# Mutating an antibody Fv against a DUF86 domain-containing protein

The target is a DUF86 domain-containing protein from the Bacteroidota/Chlorobiota group, and the binder is an antibody Fv.

Target sequence: MSKRSDKLLLEDILEAIESILEYTNDITVEEFFTNKKTKDAVVRNFEIIGEAANKLSRELKENNRQVDWQGIIGFRNVIVHDYFGVDYEVVWNIKNNHLPKLKEEIGRLINKY

Starting design: VH: QVQLQESGPGLVAPSQSLSITCTVSGFSLTNYIFNWVRQPPGKGLEWLGMISSDGIIAYNSALKSRLSISKDNSKSQVFLKMNSLHTDDTARYYCARGYGLAGGYWGQGTTVTVSS VL: DIVLTQSPASLSASVGETVTITCRASGNINLRLAWYQQKQGKSPQLLVYYASFLNDGVPSRFSGSGSGTQYSLKINSLQPDDFGSYYCQHSSSHSQTFGGGTKLEIK

Predicted complex (target, then binder):
Amino acid sequence: MSKRSDKLLLEDILEAIESILEYTNDITVEEFFTNKKTKDAVVRNFEIIGEAANKLSRELKENNRQVDWQGIIGFRNVIVHDYFGVDYEVVWNIKNNHLPKLKEEIGRLINKY
Amino acid sequence: QVQLQESGPGLVAPSQSLSITCTVSGFSLTNYIFNWVRQPPGKGLEWLGMISSDGIIAYNSALKSRLSISKDNSKSQVFLKMNSLHTDDTARYYCARGYGLAGGYWGQGTTVTVSS
Amino acid sequence: DIVLTQSPASLSASVGETVTITCRASGNINLRLAWYQQKQGKSPQLLVYYASFLNDGVPSRFSGSGSGTQYSLKINSLQPDDFGSYYCQHSSSHSQTFGGGTKLEIK
Repeated sequence: MSKRSDKLLLEDILEAIESILEYTNDITVEEFFTNKKTKDAVVRNFEIIGEAANKLSRELKENNRQVDWQGIIGFRNVIVHDYFGVDYEVVWNIKNNHLPKLKEEIGRLINKY
Repeated sequence: QVQLQESGPGLVAPSQSLSITCTVSGFSLTNYIFNWVRQPPGKGLEWLGMISSDGIIAYNSALKSRLSISKDNSKSQVFLKMNSLHTDDTARYYCARGYGLAGGYWGQGTTVTVSS
Repeated sequence: DIVLTQSPASLSASVGETVTITCRASGNINLRLAWYQQKQGKSPQLLVYYASFLNDGVPSRFSGSGSGTQYSLKINSLQPDDFGSYYCQHSSSHSQTFGGGTKLEIK
């Protein structure tokens, strides 16, 4: 329908990151593996992040190369394998090893506007 | 703790069949992809096949006519069978659990020697 | 089927050096490439998946890169523990293929 602005796309990314962190707060990896509703919600939010990052303007992404935009878009592709299995251990590790830094960088970008 | 352990016959005569069992522990077998890979002595890795969480199977096309892969979720076991053995089937045989379109967790492997 | 060509087949280097190993695919594999390390007598261990994602616990001196048909593994500041064999691997929903391997030896 209408083209979404870079600021709104950045806000979509931040909201999705915060949802992932909220849904996985204070649970163990074992609890995550056994909770289908939480797993599905987390995977959906990674898809939102990748879709929104893909839609960001080329100019914004080129001016902010400290963010690994291709890696962010790649999160979805690593997680979803056309259902030979979603690898929830990879999902958990991306949440721990990549999302906190991404949250900081997206917040900084939003504050520029 | 995630563990995979292969067990097989050790020594097998040519033209016979090979059966290897991968026993897993520390996780539920049901939701993962499993791969079979072999490595002849002093040589590289060769993929044999895989079985998905849903039981869909793919094989190395060069070996397909001789291979059978299956699993039993209730026993936490994945199985490899290879028929019509040749001496060049001598190798260390591994099972591996998938991770990010790759083999993330590997057993220690079991050596099978095909010899008269 | 995709064919992976690794180069070099063997490589000698000293501790502290930086080395690069390459993997060329016979067709576009869309980042579906992994790198493994295998020490003598041991099982392979995953280093990198999906071309550039570092597996948990792998030191940051390892990095993967590439796209399309051309991929590489870079090891900065070699440590004694890094010597061994390295394999690239492509996987799809229907098949997997390993490269021929690269043996990294101490000079």

The site spans helical surface around V78 and E89 and an intervening loop that includes H81, Y83, F84 and D87. At the start, the heavy chain mainly covers the loop and E89, while the light chain lies against the helix bearing V78.

Heavy and light chain residues carry the prefixes H: and L:, and target residues have none. Numbering is sequential along each chain. All structures and binding effects here are computed, not measured. Each variant is built on the working design, the best so far, and compared with it.

## H:G98S and H:G100E

Predicted binding by the H:G98S, H:G100E variant trails that of the starting design. In CDR-H3, H:E100 keeps the backbone hydrogen bond to D87 and adds packing on V78, H81 and V90, while H:S98 only grazes E89. The extra contact may not repay placing a carboxylate near D87 or giving up flexible glycines.

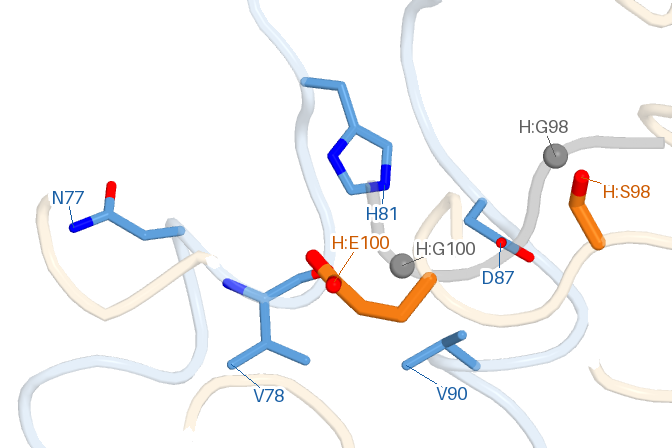
H:G100E and H:G98S near V78, H81, D87 and V90, with old side chains gray, new ones orange and target residues blue. Throughout, dashed lines are the polar contacts of just the one model drawn; the discussion ignores those that don't recur across predictions.

## H:I33Y

For the H:I33Y variant, the predicted affinity improves. The isoleucine in CDR-H1 packs on F84, whereas the tyrosine only brushes F84 and D87, so the contacts do not explain the gain. H:Y33 enters the working design.

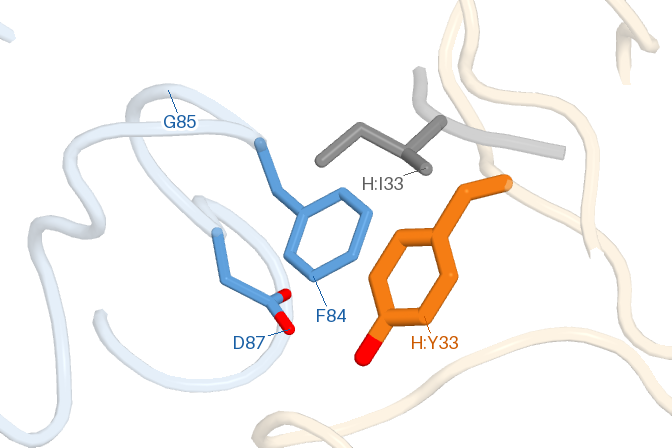
H:I33Y beside F84, G85 and D87.

## H:Y33L, L:Y50F and L:D56H

With H:Y33L, L:Y50F and L:D56H, modelled affinity roughly holds. H:L33 packs on F84. In CDR-L2, L:F50 retains the tyrosine's packing on N77 and V78 and adds G74, while L:H56 hydrogen-bonds to N97, which the aspartate hardly reaches. Gains and losses may cancel, and the working design stands.

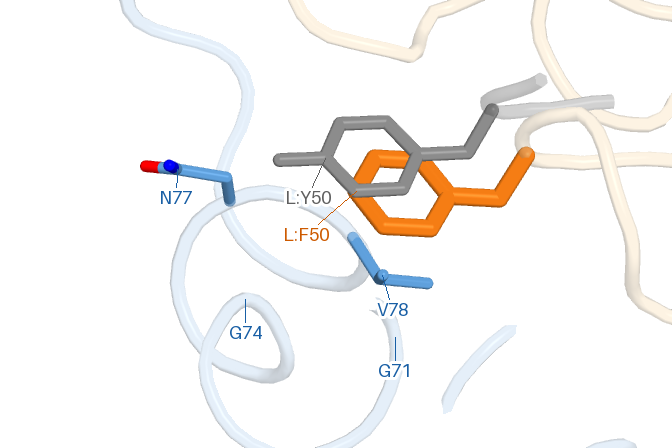
L:Y50F with G71, G74, N77 and V78.

## H:Y33F, H:R97G and H:Y105Q

According to the prediction, the H:Y33F, H:R97G, H:Y105Q variant binds much like the working design. E89 loses its salt bridge with H:R97 and its hydrogen bond with H:Y105, both in CDR-H3, while H:F33 packs on F84. The pose shifts, bringing H:N31 to K39 and H:Y99 to the target's F33, which may compensate. None of these mutations is kept.

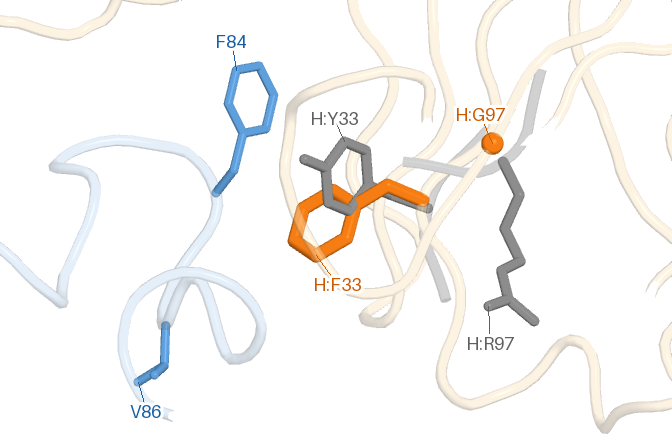
H:Y33F and H:R97G near F84 and V86, with the old binder superposed on the new pose.

## H:S52F

H:S52F sharply weakens predicted binding. The serine in CDR-H2 sits against F84, and with phenylalanine the complex cannot be modelled reliably. A likely reading is that there is no room for another ring here.

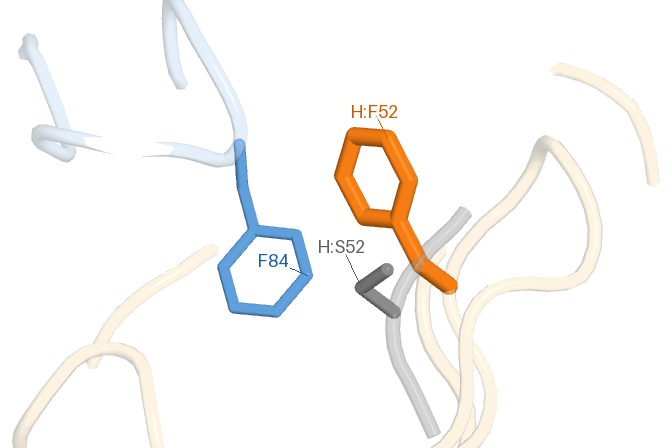
H:S52F next to F84.

## L:R32Y and L:D56N

Computed binding by the L:R32Y, L:D56N variant surpasses that of the working design. In CDR-L1, an arginine that skims H81 becomes a tyrosine packed on N77. L:N56 hydrogen-bonds to N93 and N97, plausibly because an amide can donate as well as accept, unlike the carboxylate it replaces. L:Y49 also gains packing on V78 and V90. Both mutations carry forward and share the credit.

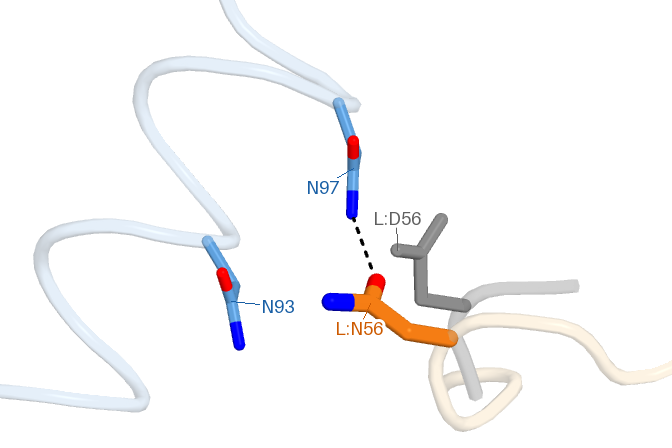
L:D56N facing N93 and N97.

## L:Y50S, L:N56S and L:S91T

For the L:Y50S, L:N56S, L:S91T variant, the expected affinity declines. L:S50 still meets V78 but gives up G74 and N77, and L:S56 loses the bonds to N93 and N97. Both serines seem too short for their roles. L:91, in CDR-L3, makes no lasting target contact before or after.

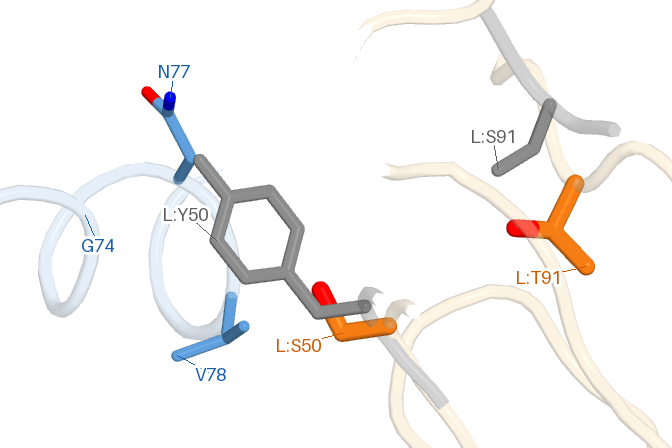
L:Y50S and L:S91T, shown with G74, N77 and V78.

## H:G98K, H:G100L and L:F53R

As a result of H:G98K, H:G100L and L:F53R, predicted affinity drops steeply, and no dependable pose emerges. Two CDR-H3 glycines near D87 take on bulk, and a charge replaces the CDR-L2 ring lying on G71, F75, I94 and H98. That largely nonpolar patch should suit arginine poorly, but any of the three could be responsible.

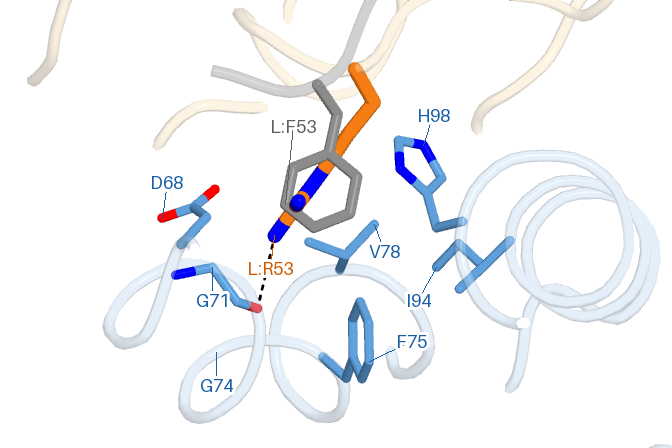
L:F53R amid G71, F75, V78, I94 and H98.

## H:G100S, L:A51S and L:S91T

According to the prediction, the H:G100S, L:A51S, L:S91T variant binds better than the working design. H:S100 keeps the backbone bond to D87 and adds a hydrogen bond to the backbone of V78, a good use of a small hydroxyl side chain. Neither light chain position touches the target consistently, so H:S100 is the likeliest contributor, though it is not isolated. H:Y33 and L:S93 also gain packing on F84. All three mutations carry forward.

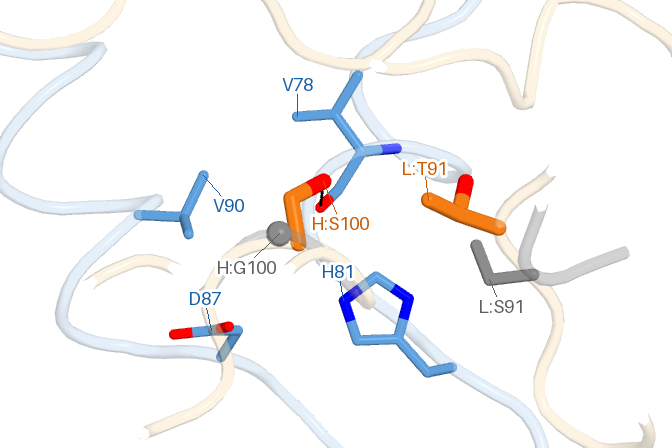
H:G100S and L:S91T, shown with V78, H81, D87 and V90.

## H:Y32R and H:G98P

Together, H:Y32R and H:G98P greatly weaken modelled binding. The old residues make only glancing contacts, H:Y32 of CDR-H1 with F33 and E89 and H:G98 with D87, and the new ones make no steady contact. H:Y33 also loses a hydrogen bond it now makes to D87. Proline may distort CDR-H3, an indirect effect that would fit so large a loss.

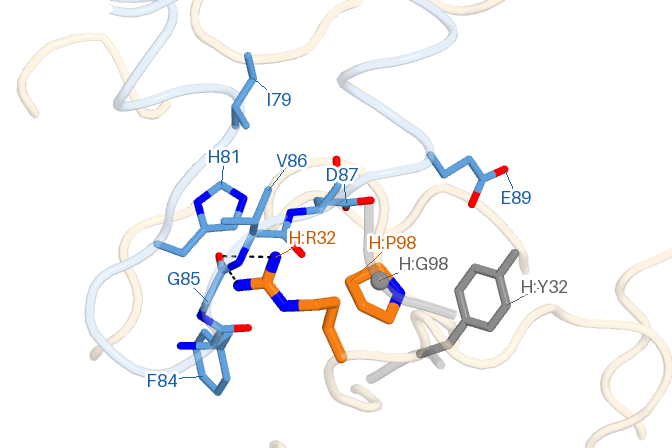
H:Y32R and H:G98P near F84, D87 and E89.

## H:Y99F, L:N56D and L:H94Y

Predicted binding by the H:Y99F, L:N56D, L:H94Y variant falls short of the working design's. H:F99 still packs on E89 and V90 but has no hydroxyl to bond with N93, and L:D56 loses the bond to N97. In CDR-L3, L:Y94 rests on Y83 as the histidine does. The missing polar contacts are a plausible cause.

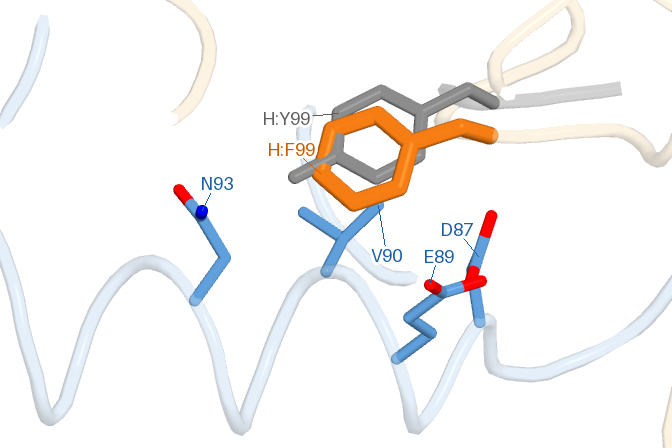
H:Y99F with D87, E89, V90 and N93.

## H:Y33V, H:S100G and L:N56D

For the H:Y33V, H:S100G, L:N56D variant, the computed affinity declines. Each mutation removes a hydrogen bond: H:33 to D87, H:100 to the V78 backbone, and L:56 to N97. Valine still packs on F84 and glycine retains the backbone bond to D87, but these apparently do not suffice.

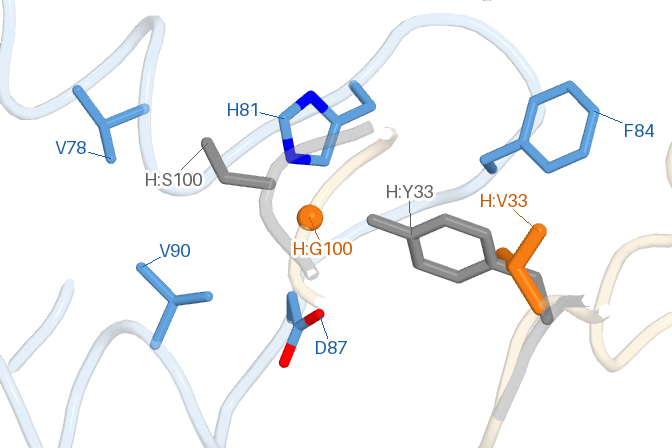
H:S100G and H:Y33V, shown with V78, H81, F84 and D87.

## L:H94F

As a result of L:H94F, predicted affinity decreases sharply. Either ring packs on Y83, so the local contact does not explain it. The changes appear in the heavy chain, where H:Y33 loses its bond to D87 and H:Y99 lets go of E89 and its bond to N93. The histidine may help seat the whole Fv.

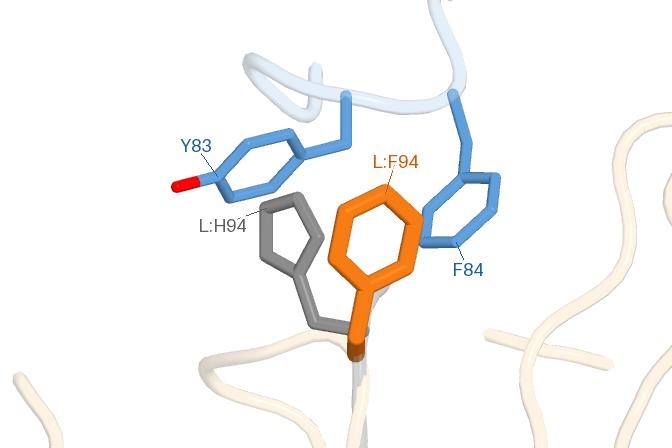
L:H94F beside Y83 and F84, with the old binder superposed on the new pose.

## H:S100W and L:S52N

According to the prediction, the H:S100W, L:S52N variant binds far worse than the working design. L:N52, in CDR-L2, preserves the serine's hydrogen bond to D68. H:W100 still bonds to the V78 backbone and packs on H81, but its backbone bond to D87 is gone, as is that of the H:Y33 contact with D87. The bulky indole probably pushes the heavy chain out of place.

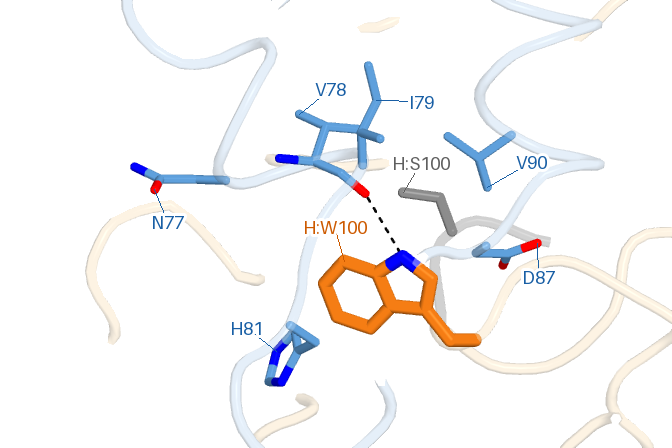
H:S100W among V78, H81, D87 and V90, with the old binder superposed on the new pose.

## L:Y49L

L:Y49L greatly weakens expected binding. This framework tyrosine packs on V78, which leucine scarcely reaches. H:Y33 loses its bond to D87 and H:Y99 its packing on E89, suggesting that the ring supports the pose beyond its own contact.

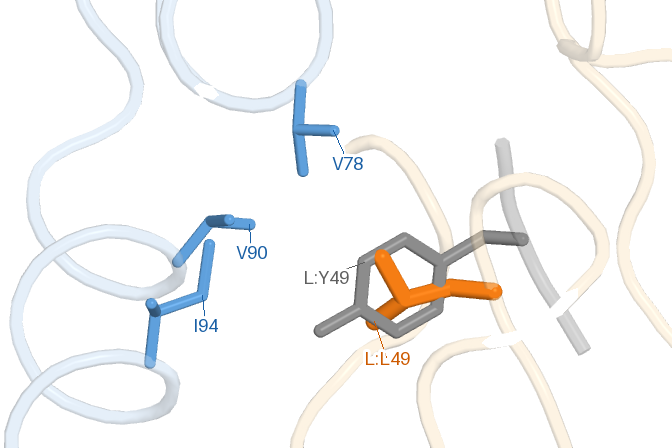
L:Y49L near V78, V90 and I94.

## H:S100T

Modelled binding by the H:S100T variant trails far behind that of the working design. Threonine packs on V90 but makes neither the bond to the V78 backbone nor the one to D87, and H:Y99 comes off E89 and V90. A single added methyl appears too much for this spot.

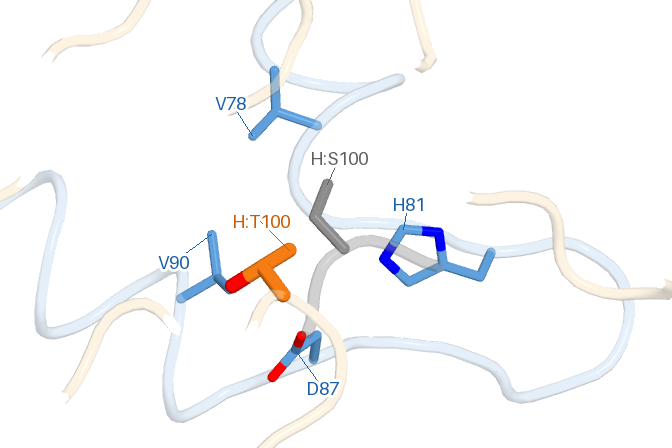
H:S100T among V78, H81, D87 and V90.

## H:Y33V, H:Y99F and H:S100G

For the H:Y33V, H:Y99F, H:S100G variant, the predicted affinity declines. Packing on F84, E89 and V90 survives, but three hydroxyls go, along with their bonds to D87, N93 and the V78 backbone. A new bond from L:Y49 to N93 seems not to make up for them.

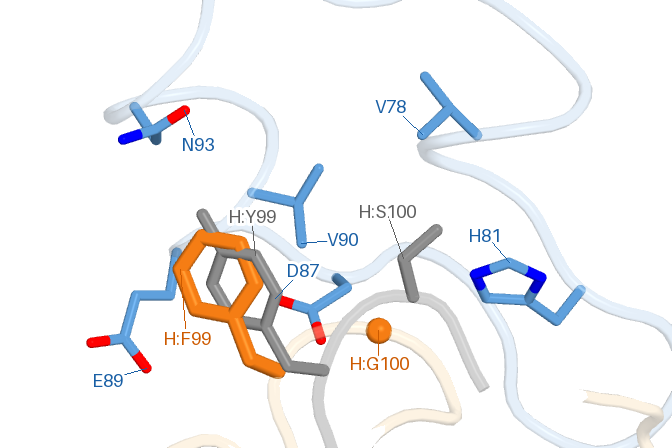
H:Y99F and H:S100G with V78, D87, E89, V90 and N93.

## What the target asks of a binder

The best design overall carries H:I33Y, H:G100S, L:R32Y, L:A51S, L:D56N and L:S91T. It is predicted to bind far better than the start, with a confidently modelled interface.

Final design: VH: QVQLQESGPGLVAPSQSLSITCTVSGFSLTNYYFNWVRQPPGKGLEWLGMISSDGIIAYNSALKSRLSISKDNSKSQVFLKMNSLHTDDTARYYCARGYSLAGGYWGQGTTVTVSS VL: DIVLTQSPASLSASVGETVTITCRASGNINLYLAWYQQKQGKSPQLLVYYSSFLNNGVPSRFSGSGSGTQYSLKINSLQPDDFGSYYCQHTSSHSQTFGGGTKLEIK

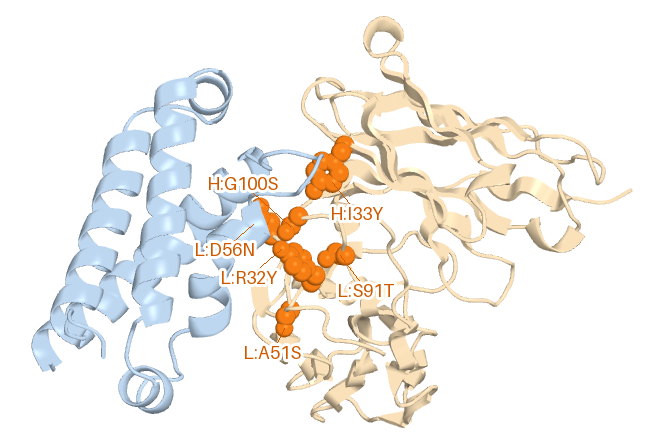
The final complex, with the target pale blue, the binder pale orange and side chains that differ from the start as orange spheres.

On the helical face, the predictions favor light chain aromatics: L:Y49 on V78, L:Y50 across G74, N77 and V78, L:Y32 on N77, and L:F53 on the patch around F75 and I94. Only L:Y49 is tested alone, and phenylalanine appears tolerable at L:50. A neutral hydrogen-bonding residue such as L:N56 suits N97.

Around the loop, they favor well-placed hydroxyls: H:Y33 toward D87, H:S100 toward the V78 backbone and H:Y99 toward N93. H:S52 is best kept small beside F84, and L:H94 kept as histidine against Y83. H:R97 pairs with E89, although a shifted pose does about as well without it.

The changes to avoid are anything larger than serine at H:100, phenylalanine at H:52 or L:94, and leucine at L:49. Every variant replacing H:G98 is also predicted to bind worse, though always alongside other mutations. Added packing is a poor guide here, since the largest modelled losses often accompany disruption of the heavy chain's hold on D87 and E89.